# Pairing a minibinder with the strand edge and helices of an anti-sigma factor

This site on an anti-sigma factor from Nocardia yunnanensis asks for several kinds of chemistry at once. An exposed strand edge offers backbone hydrogen bonds, while the helices beside it mix greasy side chains with acids and arginines. A binder has to cover the hydrophobic surface without stranding the charges around it.

Our 79-residue minibinder meets the site with a short strand, a loop and its first and third helices. Every structure and binding effect described here is computed, and none is measured. Each variant is made from, and compared with, the incumbent, the best design up to that point. Mutations are always in the binder.

Target sequence: MESGEWDMIVDGAGVRARRHTGRVGLWVPAEASQLTILRAVTETVLLTADFTLDVVTDVRVALDEVATAIVLSAVPDGTIECEFVLDSGQVEVTVSAVTASGDVFAQNDFARHLLGAMTDTMRIAHENLDHQRGGYPLSVYFVRRT

Starting binder: MNVIEIEAIRDKPDREFVRLVRNLLLELYYFAEQGGADINEERIEEIIDKIRERSSRFDSKQLENLREHLRRQLEVLIR

Folding the sequences together gives this model.
Amino acid sequence: MESGEWDMIVDGAGVRARRHTGRVGLWVPAEASQLTILRAVTETVLLTADFTLDVVTDVRVALDEVATAIVLSAVPDGTIECEFVLDSGQVEVTVSAVTASGDVFAQNDFARHLLGAMTDTMRIAHENLDHQRGGYPLSVYFVRRT
Amino acid sequence: MNVIEIEAIRDKPDREFVRLVRNLLLELYYFAEQGGADINEERIEEIIDKIRERSSRFDSKQLENLREHLRRQLEVLIR
Repeated sequence: MESGEWDMIVDGAGVRARRHTGRVGLWVPAEASQLTILRAVTETVLLTADFTLDVVTDVRVALDEVATAIVLSAVPDGTIECEFVLDSGQVEVTVSAVTASGDVFAQNDFARHLLGAMTDTMRIAHENLDHQRGGYPLSVYFVRRT
Repeated sequence: MNVIEIEAIRDKPDREFVRLVRNLLLELYYFAEQGGADINEERIEEIIDKIRERSSRFDSKQLENLREHLRRQLEVLIR
């Protein structure tokens, strides 16, 4: 899938830019050694979309905080799935995994404080224990606006 | 289902400390990626001591919270 491109659309109200939403997804095993791949992709995706270094750093460190928490609570053979949705005004990130605990961030006030400082919106949702997957499905969604 | 919403605090009074921590974490990840300096308990204490020695702006509770956070990160960084 190609990344989005900006183009110009002319209509009856004048000239408007039609945005192409950039969308990139990947998964890695939920293992410490695999986080390097996640970091490299994050930086590359955001810099090639011309986000500032301040935005890129906030997103990268926020994602690292989430991924680290997932690795520390990972189930056997677990994965981290990540999707970036980009436009000119913001970065949206969705992270999915299965964790051994249903409260990965609940008792970590410091991590939640950092995440609040680096994102504009963040929701962390654990589903009920999924016996087929051997853990608690986790979904993390955050937005960083320019 | 258990949902936690994180409050945005990018304009709160402790912003300077949080940005220091952010930049520190980025540096540590960079060193780990490049096969640089070893990250261990002694390195963490050196970092905390240097911050305490160089800046009176950060109180002991902030530095203790940072120390504990770096120890948690160490569990992952040493692969």

## The strand edge and the ends of the binder

The first variant combines Glu5 to Met, in the strand, with Arg72 to Glu, in the third helix, and gives a large predicted loss. Met5 still lies against target Arg123 but cannot keep the glutamate's salt bridge. Position 72 only grazes target Leu72 and Asn108 with either charge. The lost bridge could contribute, but the two mutations cannot be separated.

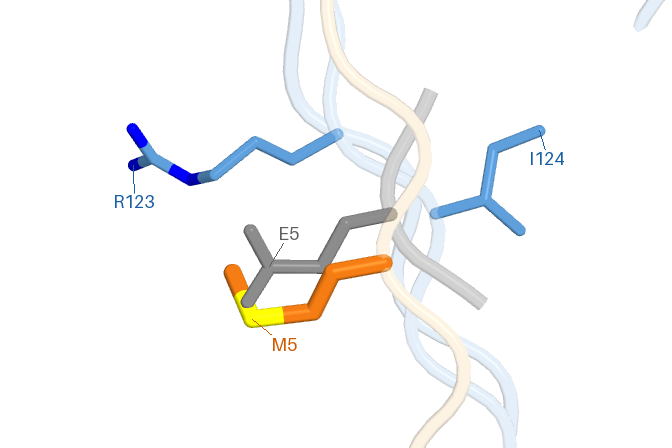
Glu5 to Met near target Arg123 and Ile124, with the old side chain gray, the new one orange and target residues blue. The close-ups each come from a single predicted structure, whose polar contacts are dashed; the discussion ignores those that don't recur across predictions.

Ile4 to Glu, also in the strand, leaves predicted binding about the same. The side chain trades a hydrophobic contact with target Ala106 for a salt bridge to target Arg112, while the backbone stays paired with target Ile124. The two interactions may be of similar worth.

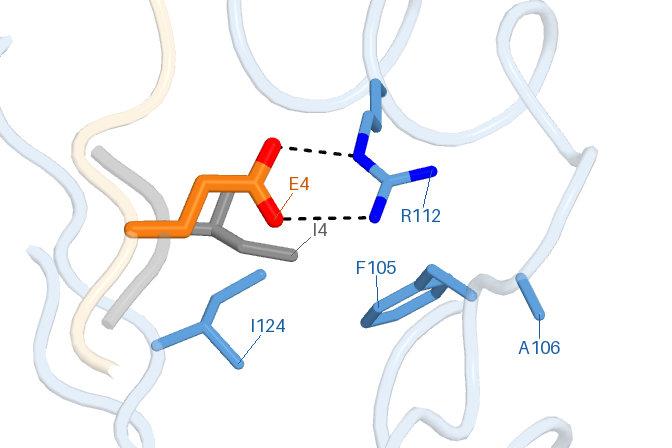
Ile4 to Glu among target Phe105, Ala106, Arg112 and Ile124.

At the C-terminus, Arg79 to His makes no appreciable difference to the prediction. Arginine touches target Ala32 and Ser33, whereas histidine reaches only Ala32, so this peripheral contact seems to count for little.

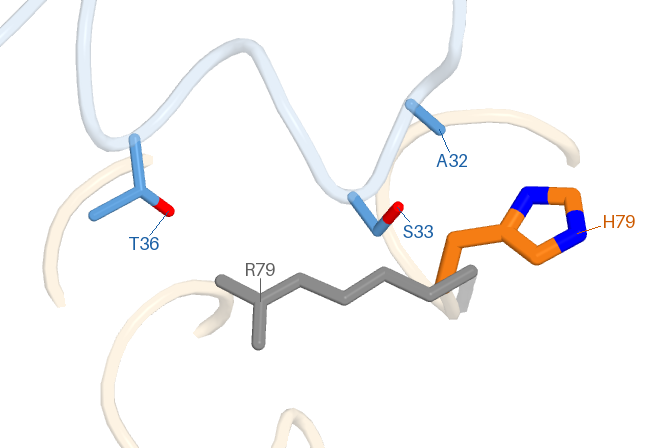
Arg79 to His beside target Ala32, Ser33 and Thr36.

Ile6 to Trp, just past the strand, together with Val76 to Tyr, in the third helix, is predicted to weaken binding greatly. Ile6 nestles among target Arg112, Leu115, Met122 and Ile124. Tryptophan leaves Leu115 and Ile124 for His113 and Gly116, and hydrogen-bonds to the Arg112 backbone. Tyr76 keeps the valine's target neighbours, Ala32, Thr68, Val71 and Leu72. Either ring may be too bulky for its site.

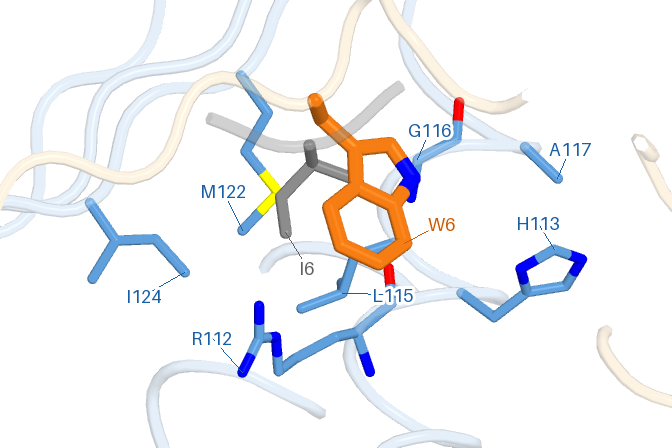
Ile6 to Trp with target Arg112, His113, Leu115, Gly116, Met122 and Ile124.

With Asn2 to Tyr, in the strand, the modelled interface is neither better nor worse. The ring adds contact with target His126, but the backbone hydrogen bonding to that residue is common to both designs and is probably what matters here.

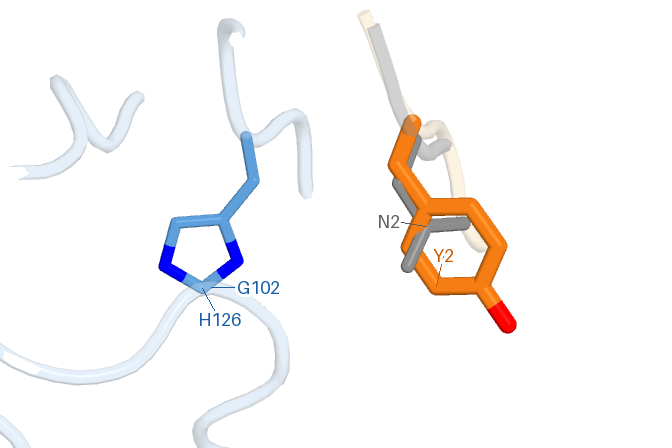
Asn2 to Tyr near target Gly102 and His126.

## The charged helical face and its surroundings

Gln73 to Lys, in the third helix, is a predicted gain. Glutamine hydrogen-bonds to target Glu65 and Thr68. Lysine keeps the bond to Thr68 and forms salt bridges with target Asp64 and Glu65, while binder Tyr29 picks up a hydrogen bond to Asp64. A positive charge on a flexible arm plausibly suits these adjacent acids better than a neutral amide does. This variant becomes the incumbent.

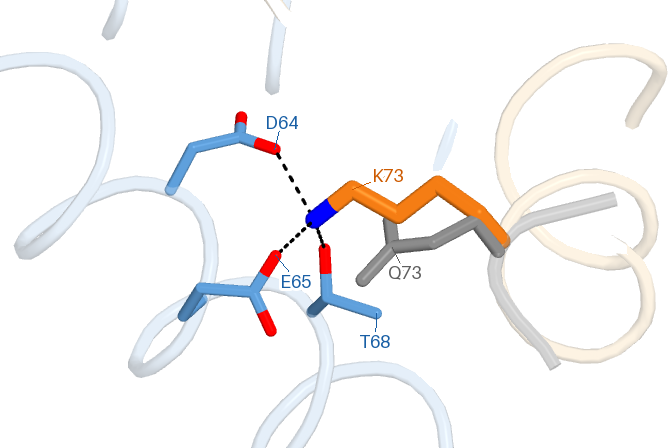
Gln73 to Lys facing target Asp64, Glu65 and Thr68.

Arg22 to Asp, in the first helix, paired with Asn65 to Phe, in the third, makes a poorer predicted binder. Arg22 bridges target Asp54 and Asp58. Aspartate pairs instead with target Arg39 and Arg60, and the binder settles in a different position. Phe65 extends the asparagine's contact with target Phe110 to His113 and Leu114, but binder Phe17 loses Phe110. The charge reversal may drive the rearrangement, though it is not tested alone.

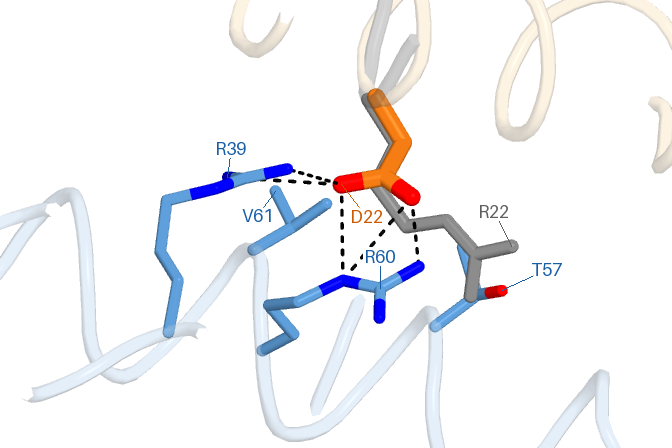
Arg22 to Asp with target Arg39, Thr57, Arg60 and Val61.

Glu5 to Arg in the strand, with Leu66 to Val in the third helix, is expected to hurt badly. Position 5 gives up its salt bridge to target Arg123 for one to Asp103, and its backbone now pairs with target His126, formerly the partner of binder Asn2. The strand appears to have slid out of register. Val66 still touches target Phe110, though a shorter side chain may fit less well, so either mutation could be responsible.

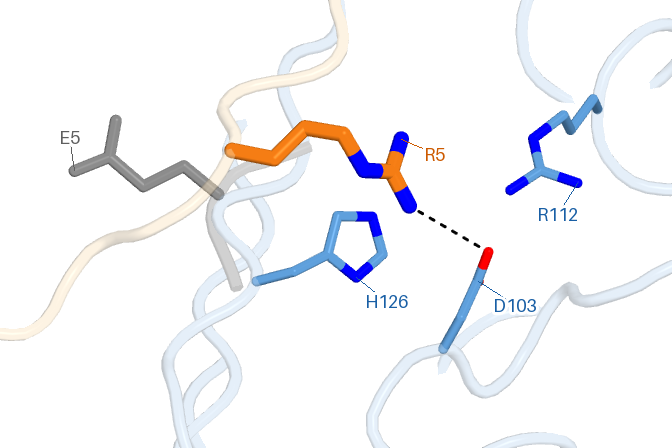
Glu5 to Arg near target Asp103, Arg112 and His126.

Tyr29 to Trp, in the first helix, is a predicted loss. Tryptophan keeps the contacts with target Arg39, Val61 and Asp64, including the hydrogen bond to Asp64, and adds Arg60. Nearby, however, binder Leu26 loses target Thr57, which hints that the larger ring disturbs the seating of the helix.

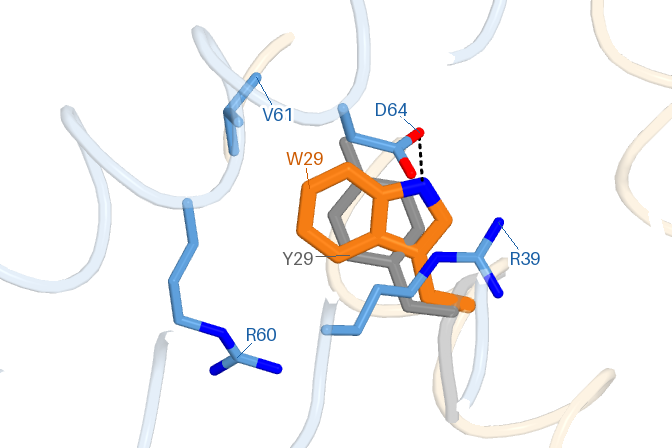
Tyr29 to Trp among target Arg39, Arg60, Val61 and Asp64.

Arg19 to Asn, in the first helix, together with Glu75 to Leu, in the third, is predicted to strengthen binding. Asn19 drops the arginine's salt bridge to target Asp54 and finds no lasting partner. Leu75 rests against target Leu72, as the glutamate did, but offers a hydrophobic match for it. Elsewhere, binder Arg15 gains a hydrogen bond to the backbone of target Ala117, and binder Glu5 loses its bridge to target Arg123. The leucine pairing is an attractive explanation, but neither mutation is isolated. Both are carried forward in the new incumbent.

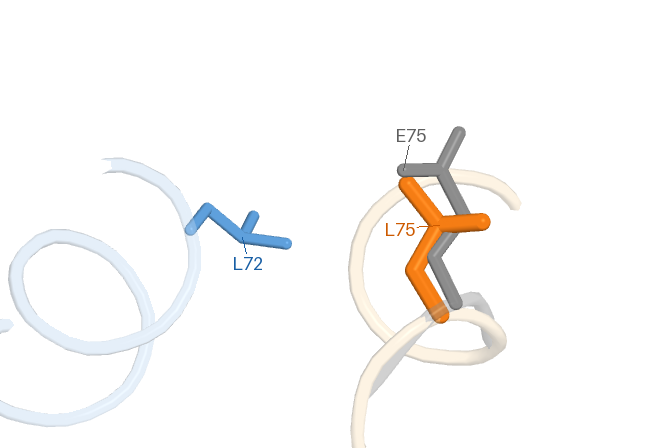
Glu75 to Leu beside target Leu72.

## The first helix and the loop before it

The modelled interface deteriorates with Val21 to Ile, in the first helix. Both residues touch target Phe110 and Leu114, so the contacts do not explain the result. There may simply be no room for an extra carbon.

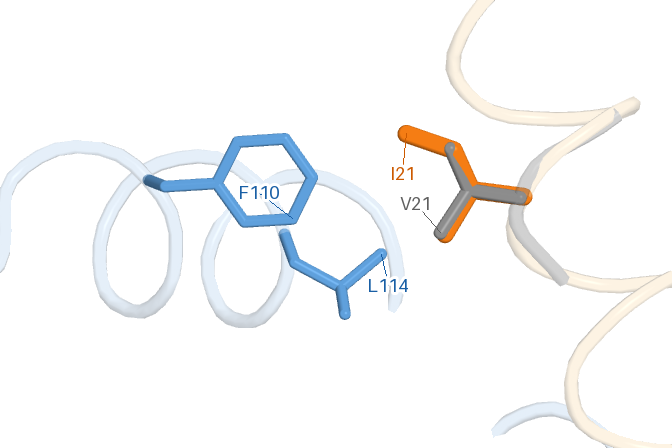
Val21 to Ile against target Phe110 and Leu114.

Ile9 to Val, in the loop, is predicted to weaken binding. Valine keeps target His113, Gly116 and Ala117 as neighbours, along with the backbone hydrogen bond to Gly116. With the partners unchanged, a reasonable guess is that the smaller side chain covers this surface less fully.

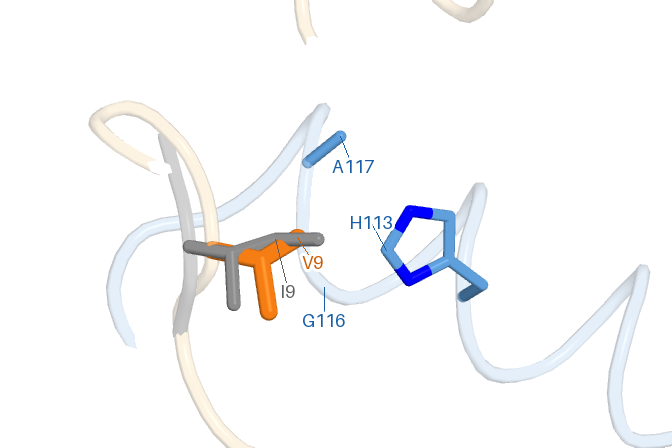
Ile9 to Val over target His113, Gly116 and Ala117.

Tyr29 to Phe has essentially no predicted effect. The ring stays against target Arg39, Val61 and Asp64 and also touches Arg60, but the hydrogen bond to Asp64 goes with the hydroxyl. Since tryptophan keeps that bond and fares worse, ring size seems more important here than hydrogen bonding.

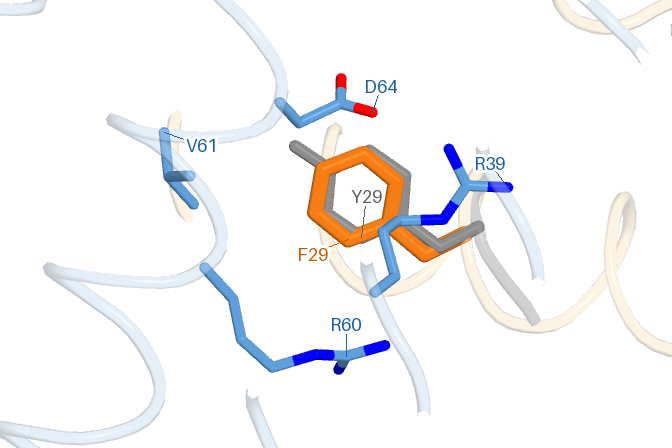
Tyr29 to Phe among target Arg39, Arg60, Val61 and Asp64.

Combining Asn2 to Arg with Tyr29 to Phe leaves the prediction level with the incumbent's. Phe29 behaves as it does alone. Arg2 keeps the strand paired with target His126 and adds a hydrogen bond to the backbone of target Gly102, with no evident benefit. As with tyrosine, position 2 appears indifferent to its side chain.

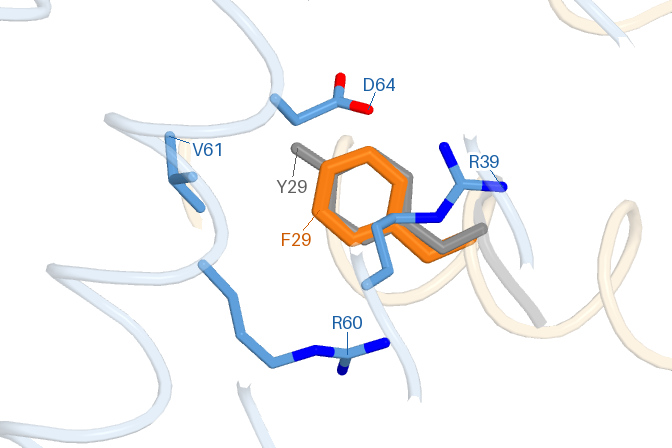
Tyr29 to Phe, in the variant that also carries Arg2, with target Arg39, Arg60, Val61 and Asp64.

## The third helix and the loop after the strand

Glu68 to Ser, in the binder's third helix, is neutral for predicted binding. Neither side chain makes a persistent contact with the target, which probably explains why removing the charge matters so little.

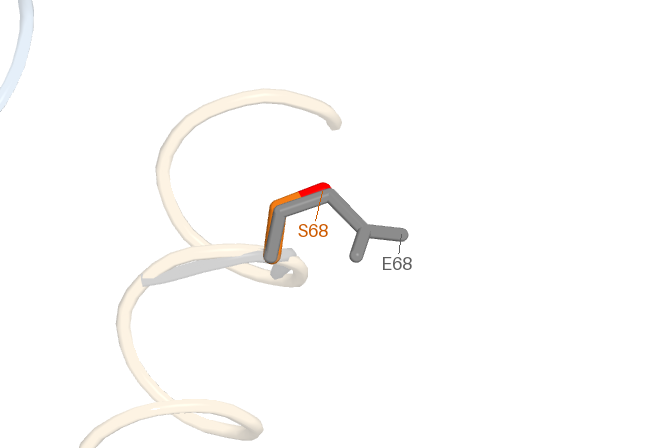
Glu68 to Ser, with no target residue close enough to be drawn.

Ile6 to Val with Ala8 to Tyr, both in the loop, produces a much poorer predicted binder. Val6 only brushes target Ile124, losing the isoleucine's other hydrophobic contacts and its backbone bond to target Met122. Tyr8 loses the alanine's contact with target Asp120. Backbone bonds from binder Asn2 and Ile9 disappear too, as if this whole segment were peeling away. An underfilled pocket, an oversized ring or both could be the cause.

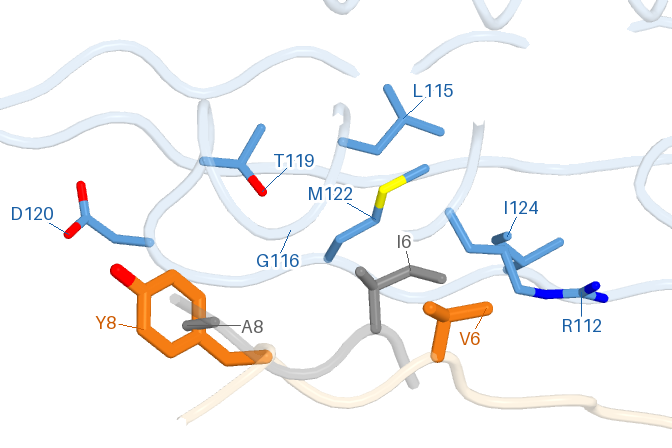
Ile6 to Val and Ala8 to Tyr near target Arg112, Leu115, Asp120, Met122 and Ile124.

Leu66 to Met, in the third helix, brings a large predicted loss. Methionine still touches target Phe110, but binder Asn65 loses that ring and binder Leu75 loses target Leu72. Leucine's branched shape may help seat the helix in a way that hydrophobicity alone cannot, which would also fit the poor showing of the variant containing Val66.

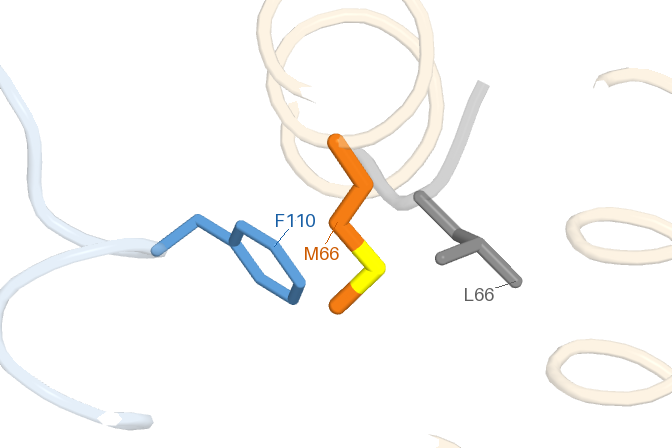
Leu66 to Met against target Phe110.

Arg10 to Tyr in the loop, with Val21 to Met in the first helix, is predicted to weaken binding sharply. Arg10 forms a salt bridge with target Asp120, bonds through its backbone to Gly116, and touches Ala117 and the like-charged Arg144. Tyrosine keeps only a glancing contact with Asp120. Met21 retains target Phe110 and Leu114, though it may crowd them as isoleucine might. Both mutations could share the blame.

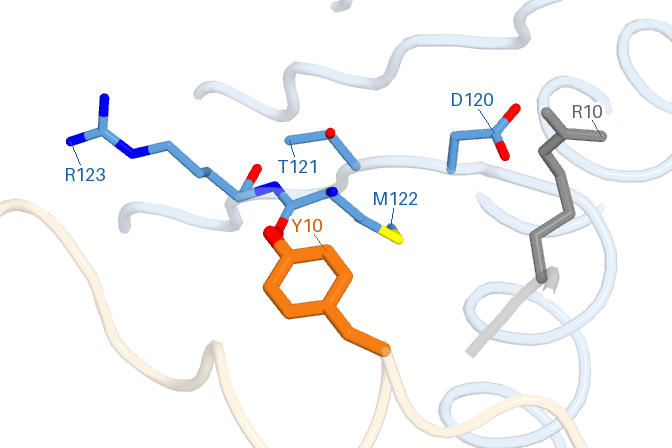
Arg10 to Tyr near target Asp120, Thr121, Met122 and Arg123.

## The interface as a whole

The best design overall carries Gln73 to Lys, Arg19 to Asn and Glu75 to Leu. It is a far better predicted binder than the starting design, and its interface is modelled with confidence.

Final binder: MNVIEIEAIRDKPDREFVNLVRNLLLELYYFAEQGGADINEERIEEIIDKIRERSSRFDSKQLENLREHLRRKLLVLIR

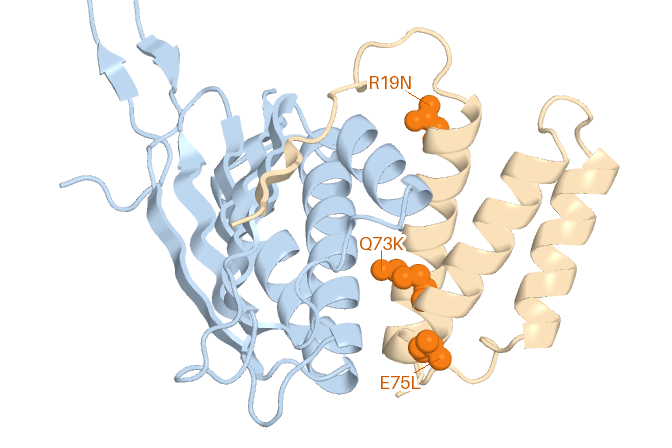
The final complex, with the target pale blue, the binder pale orange and the side chains that differ from the start as orange spheres.

Along the target's strand edge, the predictions favor an unbroken run of backbone hydrogen bonds from binder positions 2, 4 and 6, continued by 9 and 10 to target Gly116. Positions 2 and 4 tolerate quite different side chains, whereas 9 prefers isoleucine to valine. Ile6, Ala8 and Arg10 look worth keeping, as do Glu5 and Val76, although each is changed only in combination.

Around target Phe110 and Leu114, the predictions favor precisely shaped aliphatic residues: valine at binder position 21 and leucine at 66. Position 29 suits a single aromatic ring, with or without a hydroxyl. The target's acids are best met by positive charge, most clearly binder Lys73 at Asp64 and Glu65, and probably binder Arg22 at Asp54 and Asp58. Leucine at 75, opposite target Leu72, is favored in company with Asn19, while binder positions 68 and 79 appear forgiving.

The predictions argue against extra bulk at positions 21 and 29 and, more tentatively, against large rings at 6, 8 and 76 or charge reversals at 5 and 22. They also discourage treating similar hydrophobic residues as interchangeable, since a mutation can keep all its neighbours and still weaken predicted binding.